Mutating a helical minibinder against a Mogibacterium single-strand binding family protein

The target is a single-strand binding family protein from Mogibacterium, possibly one domain of it. Its site consists mainly of a face of β-strands and the neighbouring loops.

Target sequence: MNISSKQEARVFDVKKAENRKNTVSARISTYEGKTKDEKAKYSSWNAAFVGDAYDKATELENKDKIILTNAKVENNYDKEKEKLYLNVTIFDFELLGEDE

Starting 72-residue minibinder: QSFMEARAEVFRLAEQFRIAFRGGDYARARRYFDQINDVEDQHPALYYDYEVEAALMRLDNMIEDYAEEQNN

Predicted starting complex, target first:
């Protein structure tokens, strides 16, 4: 994720969260540049669309492109599971659409 | 109940959820999660709080991980 520019992301597995009110969950993919071998590198993140982003996110479809405009990024290390979760809580975004 | 007291209550309920969930008491964990939803209903400003919503994502991580284990 590059914080000095508009952060584009593509959404996957978009669904309304079952146990939380007013929340859309998804996976998001961010372009991170190219490797030494000139191959595109992507990062994958757990995402939740909350607050004002929830209303806009109910219209999202898989593979839609967005720009993150207000989000909290954190890792969550579960010591008992010894597992790292990469979480992005999204409070606002802009939809770019597929036709671009 | 003030915003800050409600906020602190969400964090306490989240910890109670974690304890119940790890102990296998999923019905009790569900009741704690429902109480968190009730606190947010009574104090909608919490829904825009960065720390509260990030804490709830951490609970979602536990639930999703458990669901994946059950599907193996």
């Amino acid at each position: 994720m590059n914080i000095s520019s508009k952060q584009e992301a593509r959404v996957f597995d978009v669904k309304k969260a079952e146990n939380r009110k007013n929340t859309v969950s998804a996976r998001i993919s961010t372009y991170e540049g190219k490797t030494k071998d000139e191959k595109a590198k992507y990062s994958s993140w757990n995402a939740a669309f909350v607050g004002d982003a929830y209303d806009k996110a109910t219209e999202l479809e898989n593979k839609d492109k967005i720009i993150l405009t207000n989000a909290k990024v954190e890792n969550n290390y579960d010591k008992e599971k010894e597992k790292l979760y990469l979480n992005v809580t999204i409070f606002d975004f802009e939809l770019l659409g597929e036709d671009e | 109940q003030s915003f800050m007291e409600a906020r602190a209550e969400v964090f306490r309920l989240a910890e109670q959820f974690r304890i119940a969930f790890r102990g296998g008491d999923y019905a009790r964990a569900r009741r704690y999660f429902d109480q968190i939803n009730d606190v947010e209903d009574q104090h909608p400003a919490l829904y825009y709080d960065y720390e509260v919503e990030a804490a709830l994502m951490r609970l979602d991580n536990m639930i999703e991980d458990y669901a994946e284990e059950q599907n193996n």

The binder's fourth helix lies across the strands, where the target presents nonpolar Ala48, Val50 and Phe91 alongside polar Lys72, Glu74, Asn76 and Asn87. Its second helix meets the target loop carrying Asn19, Arg20 and Lys21, while another target loop offers Glu80 and Lys81.

All structures, and all gains, losses or ties in binding, are computed rather than measured. Each variant is made from and compared with the parent sequence, the best binder up to that point.

1. p.Glu53Asp + p.Asp65Glu, both in helix 4, is predicted to destabilize the complex severely. In the parent, Glu53 forms a salt bridge with target Arg20 and rests against target Val50 and Phe91, while binder Asp65 pairs with target Lys81 and Lys83. The variant cannot be placed reliably on the target. Both charges are conserved, which suggests that side-chain length matters, but neither mutation can be blamed individually. The parent sequence stands.

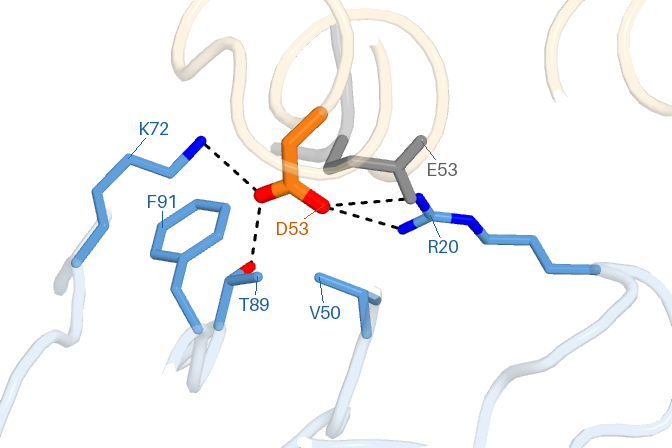
The p.Glu53Asp mutation, with the old side chain gray, the new one orange, and target residues including Arg20, Val50 and Phe91 blue. The close-ups each come from a single predicted structure, whose polar contacts are dashed; the text follows the consensus of the predictions, so the two can differ.

2. With p.Asn61Glu in helix 4, predicted affinity decreases sharply. Binder Asn61 hydrogen-bonds to target Asn76 and Asn87 and touches target Tyr85. Glutamate yields no dependable binding geometry. It is longer, charged and lacks the amide's hydrogen-bond donor, so it plausibly fits these neutral polar partners poorly. The mutation is dropped.

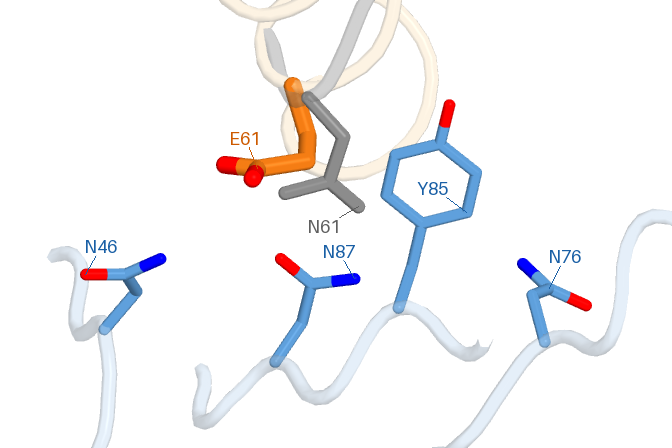
The p.Asn61Glu mutation with target Asn46, Asn76, Tyr85 and Asn87.

3. At the same position, p.Asn61Ser is predicted to destabilize the complex. Serine keeps the hydrogen bond to target Asn87 but loses target Asn76 and Tyr85. Other losses include the salt bridge from binder Asp60 to target Arg20. A short hydroxyl side chain appears unable to span both asparagines as the amide does, and the parent keeps Asn61.

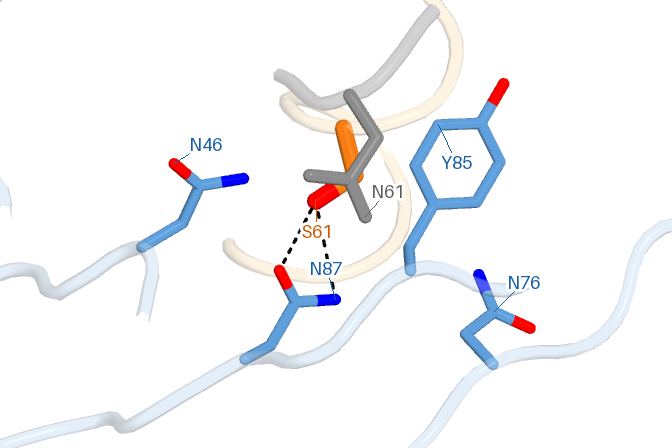
The p.Asn61Ser mutation with target Asn46, Asn76, Tyr85 and Asn87.

4. p.Phe33Met, in helix 2, is predicted to stabilize the complex. Phenylalanine contacts target Arg20, whereas methionine lies against both Asn19 and Arg20. Binder Asn37 also gains contact with target Arg20, and binder Asn37 and Tyr47 gain hydrogen bonds to the backbone of target Lys21. Replacing a rigid ring with a flexible chain may let the helix settle more snugly against this loop. Met33 enters the parent sequence.

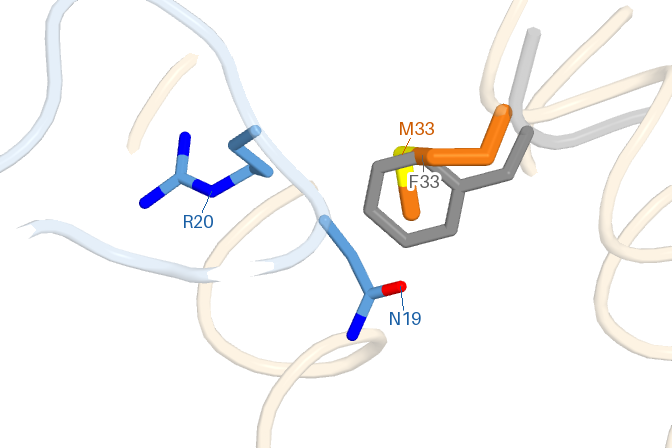
The p.Phe33Met mutation beside target Asn19 and Arg20.

5. For p.Ala54Gly in helix 4, predicted affinity decreases. The alanine methyl group sits against target Lys72, but glycine only grazes target Lys72 and Glu74. Binder Met57 loses contact with target Asn46 and Val88, and binder Asn61 loses its bond to target Asn76. Poorer packing and glycine's low helix propensity could both contribute. The parent is unchanged.

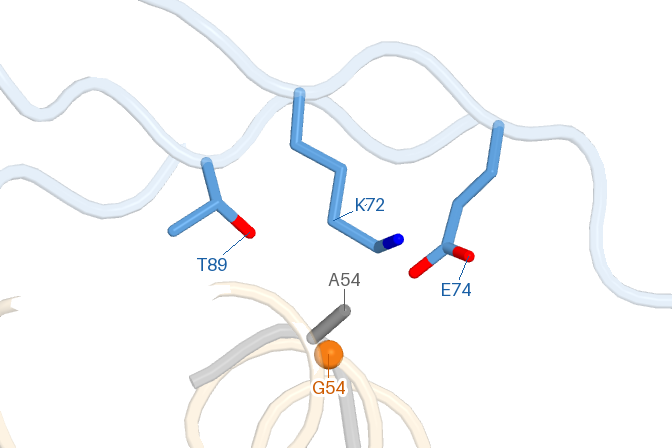
The p.Ala54Gly mutation with target Lys72, Glu74 and Thr89.

6. p.Asp41Glu + p.Glu53Gln, in helices 2 and 4, increases predicted affinity. Binder Glu41 preserves the salt bridge to target Lys21 and also leans against that residue. Binder Gln53 exchanges the salt bridge to target Arg20 for a hydrogen bond, still touching target Val50 and Phe91. Binder Tyr47 loses its bond to the target Lys21 backbone. A negative charge at position 53 thus seems dispensable, although the gain cannot be assigned to either mutation alone. Both are carried forward.

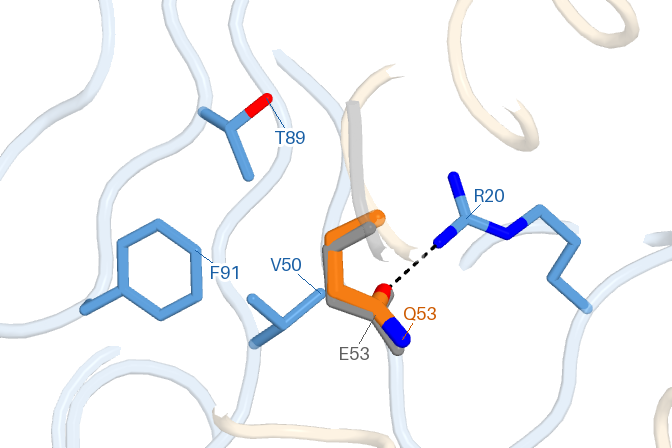
The p.Glu53Gln mutation with target Arg20, Val50, Thr89 and Phe91.

7. p.Tyr50Ile, in helix 4, leaves predicted affinity essentially unchanged. Isoleucine retains tyrosine's packing against target Lys72 and Phe91 but gives up the hydrogen bond to target Asn70. Nonpolar contact therefore looks more important here than the hydroxyl. The parent retains Tyr50.

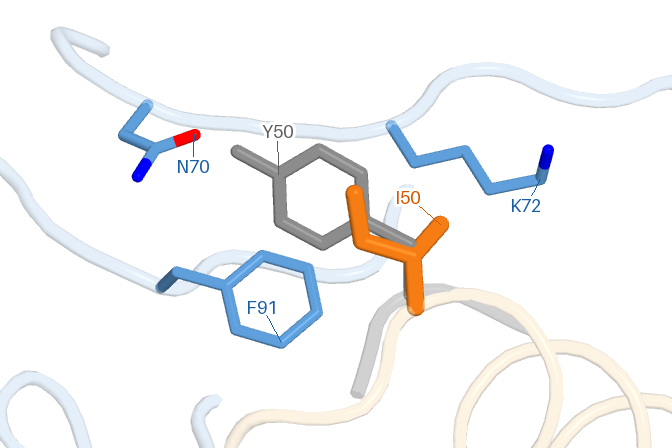
The p.Tyr50Ile mutation with target Asn70, Lys72 and Phe91.

8. In helix 3, p.Tyr47Glu is predicted to destabilize the complex. Tyrosine lies against target Asn22 and hydrogen-bonds to it, whereas glutamate contacts target Gly51 and bonds to its backbone. Binder Gln53 and Ala54 lose their respective contacts with target Phe91 and Lys72. The new bond apparently does not repay the lost packing, and the mutation is set aside.

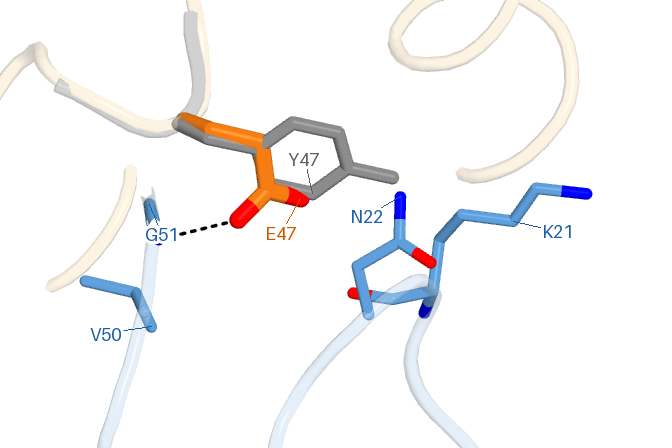
The p.Tyr47Glu mutation with target Lys21, Asn22, Val50 and Gly51.

9. With p.Ala54Arg in helix 4, predicted affinity increases. Where alanine touches target Lys72, arginine extends along target Glu74 and forms a salt bridge with it. Binder Tyr50 trades its bond to target Asn70 for contact with target Thr89, binder Asp65 gains packing against target Lys81, and binder Gln53 loses target Phe91. The likeliest benefit is a long, positive side chain reaching an acid that binder Arg58 already engages. Arg54 joins the parent sequence.

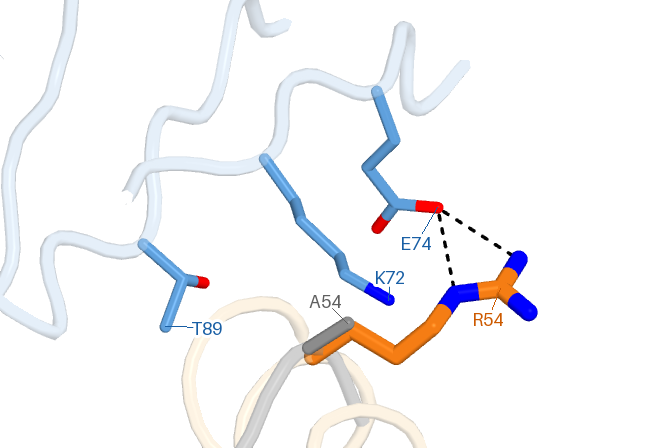
The p.Ala54Arg mutation with target Lys72, Glu74 and Thr89.

10. p.Gln53Tyr, in helix 4, is predicted to destabilize the complex greatly. The parent's glutamine hydrogen-bonds to target Arg20 and touches target Val50. No trustworthy arrangement emerges for the variant, so its contacts are unknown. A bulky, rigid ring may not fit a space that accommodates glutamate or glutamine. Gln53 stays in the parent.

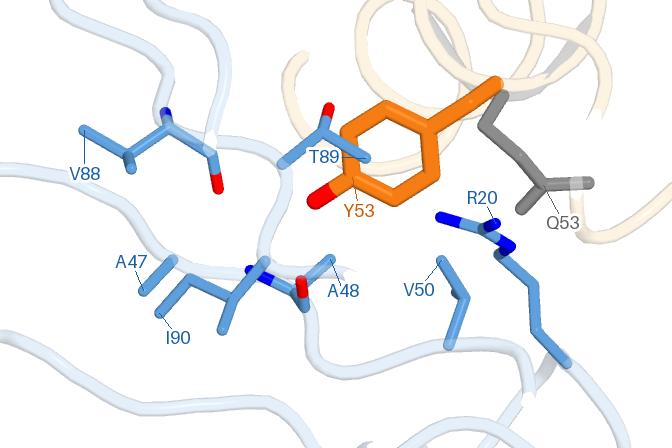
The p.Gln53Tyr variant laid onto the parent's pose, with target residues including Arg20, Ala48, Val50 and Thr89.

11. For p.Gln42Arg in helix 2, predicted affinity holds about level. Neither side chain makes a persistent contact with the target, which probably explains why the extra length and charge are tolerated. The mutation is not adopted.

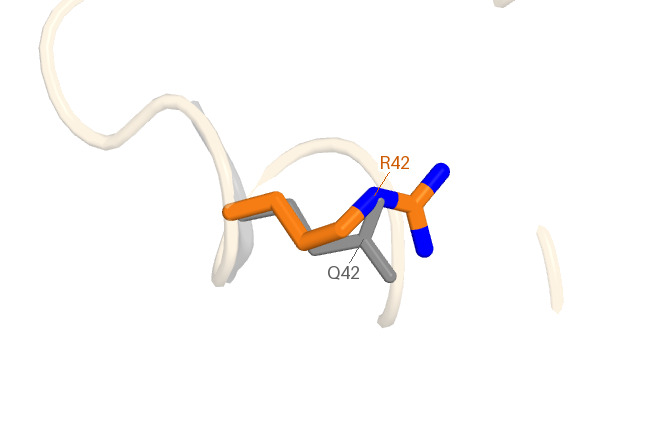
The p.Gln42Arg mutation, with no target residue near enough to be drawn.

12. p.Asp60Leu, in helix 4, brings a large decrease in predicted affinity. Leucine still touches target Arg20 but cannot reproduce aspartate's salt bridge, and binder Glu40 pairs with that arginine instead. Binder Asn61 loses its bond to target Asn76, and binder Asp65 its salt bridge to target Lys81. The substitute ion pair seems inadequate, perhaps because it does not anchor helix 4. The parent keeps Asp60.

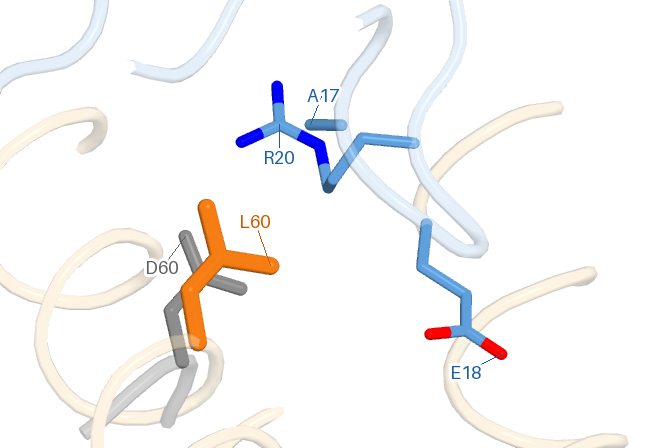
The p.Asp60Leu mutation with target Ala17, Glu18 and Arg20.

13. In helix 2, p.Asn37Arg is predicted to destabilize the complex strongly. Asparagine hydrogen-bonds to the backbone of target Asn19 and Lys21 and nestles against target Arg20 and Lys21. Arginine retains only the Arg20 contact, and binder Tyr47 and Tyr48 lose bonds to target Asn22 and the Asp52 backbone, respectively. A compact amide probably suits this loop better than a long cation among basic residues. The variant is discarded.

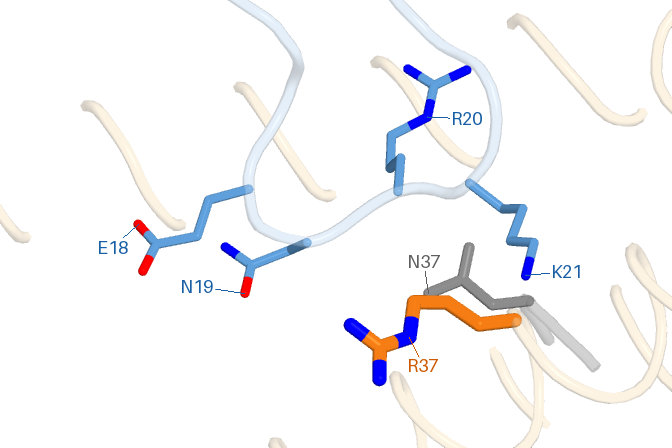
The p.Asn37Arg mutation with target Glu18, Asn19, Arg20 and Lys21.

14. With p.Arg58Gly in helix 4, predicted affinity decreases steeply. Arginine pairs with target Glu74 and lies against target Asn76, while glycine merely brushes Asn76. Binder Asp65 also lets go of target Lys81. Binder Arg54 apparently cannot cover the loss, and glycine may loosen the helix as well. The parent sequence is retained.

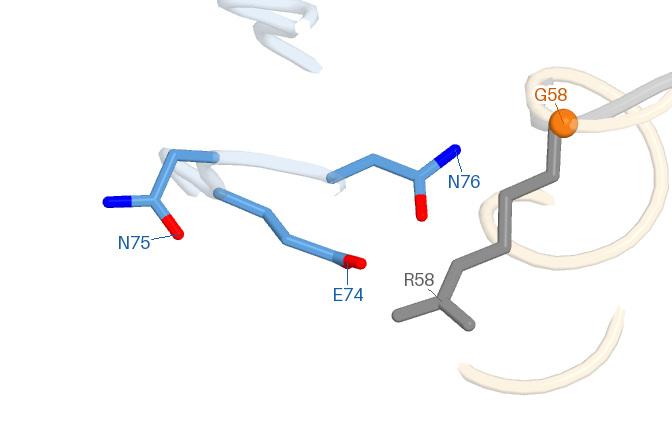
The p.Arg58Gly mutation with target Glu74, Asn75 and Asn76.

15. p.Asp60Glu + p.Ile63Tyr, both in helix 4, is predicted to destabilize the complex. Binder Glu60 touches target Arg20 but, despite its charge, does not preserve the salt bridge. Binder Tyr63 contacts target Asn19 as isoleucine does, and the bridge from binder Asp65 to target Lys81 disappears. The pattern resembles variant 12 and suggests that the acid's exact placement matters, though an effect of the tyrosine cannot be excluded. Neither mutation is kept.

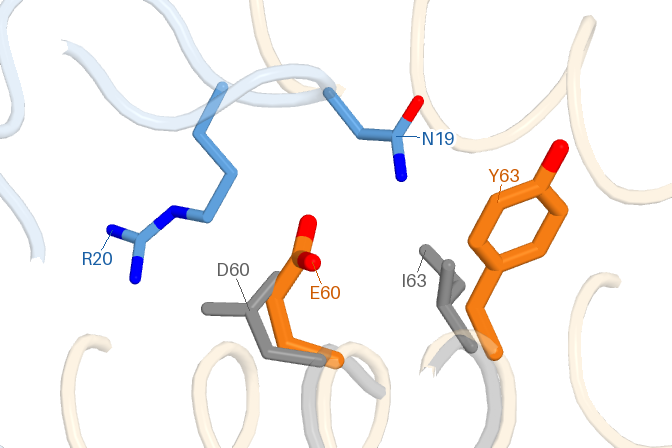
The p.Asp60Glu + p.Ile63Tyr mutations with target Asn19 and Arg20.

16. p.Arg54Gly, in helix 4, decreases predicted affinity. The salt bridge and packing with target Glu74 give way to faint contact with target Lys72, Glu74 and Thr89. Binder Tyr50 regains target Asn70 and binder Gln53 regains target Phe91, apparently without making up the difference. Together with variants 5 and 9, this orders the position as arginine, then alanine, then glycine. The parent keeps Arg54.

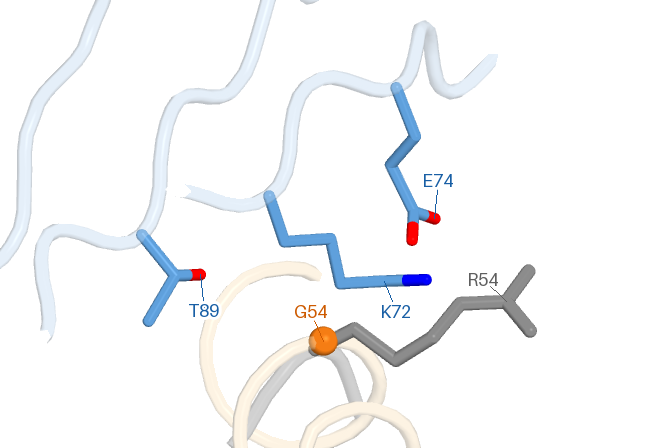
The p.Arg54Gly mutation with target Lys72, Glu74 and Thr89.

17. In helix 2, p.Glu41Arg is predicted to destabilize the complex. Glutamate rests against target Lys21 and forms a salt bridge with it, whereas arginine finds no lasting partner. Loss of that pairing, possibly compounded by repulsion from the lysine, is the likely cause. The mutation is not carried forward.

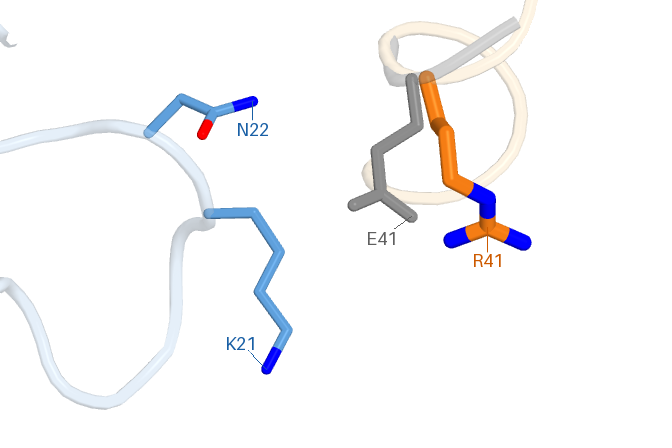
The p.Glu41Arg mutation with target Lys21 and Asn22.

The best design overall is variant 9, carrying p.Phe33Met + p.Asp41Glu + p.Glu53Gln + p.Ala54Arg. Its predicted affinity is far above that of the starting design, and its interface is modelled with confidence.

Final sequence: QSFMEARAEVFRLAEQFRIAFRGGDYARARRYMDQINDVEEQHPALYYDYEVQRALMRLDNMIEDYAEEQNN

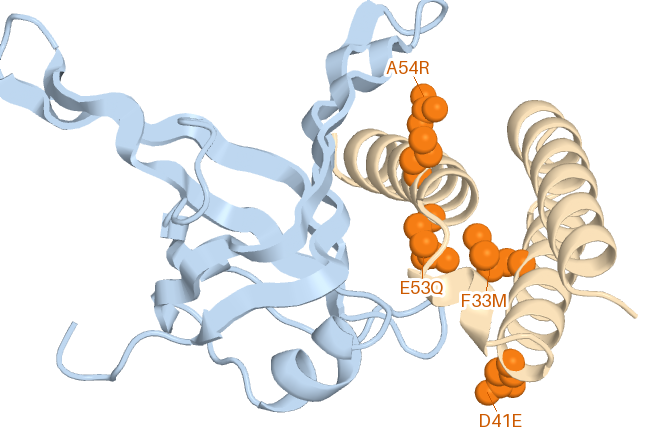
The whole final complex, with the target pale blue, the binder pale orange, and side chains that differ from the start as orange spheres.

Along the target loop from Asn19 to Asn22, the predictions favor a binder with flexible methionine at 33, a compact amide at 37 to bond with the backbone, an acid at 41 for target Lys21, and tyrosine over glutamate at 47. Target Arg20 is best served by binder Asp60 and a slender polar residue at 53, where glutamine is tested only together with Glu41.

Across the strands, the predictions favor binder arginines at 54 and 58 facing target Glu74, Asn61 linking target Asn76 and Asn87, and nonpolar bulk at binder position 50. Binder Met57 and Tyr48 add packing, and binder Asp65, Glu68 and Glu69 meet target Lys81 or Lys83, although none of these is tested alone. The changes to avoid in the binder are glycine at 54 or 58, arginine at 37 or 41, tyrosine at 53, glutamate or serine at 61, and replacements at 60 that break its salt bridge. Even swaps that conserve charge deserve caution, since the modelled interface appears to depend on reach as well as sign.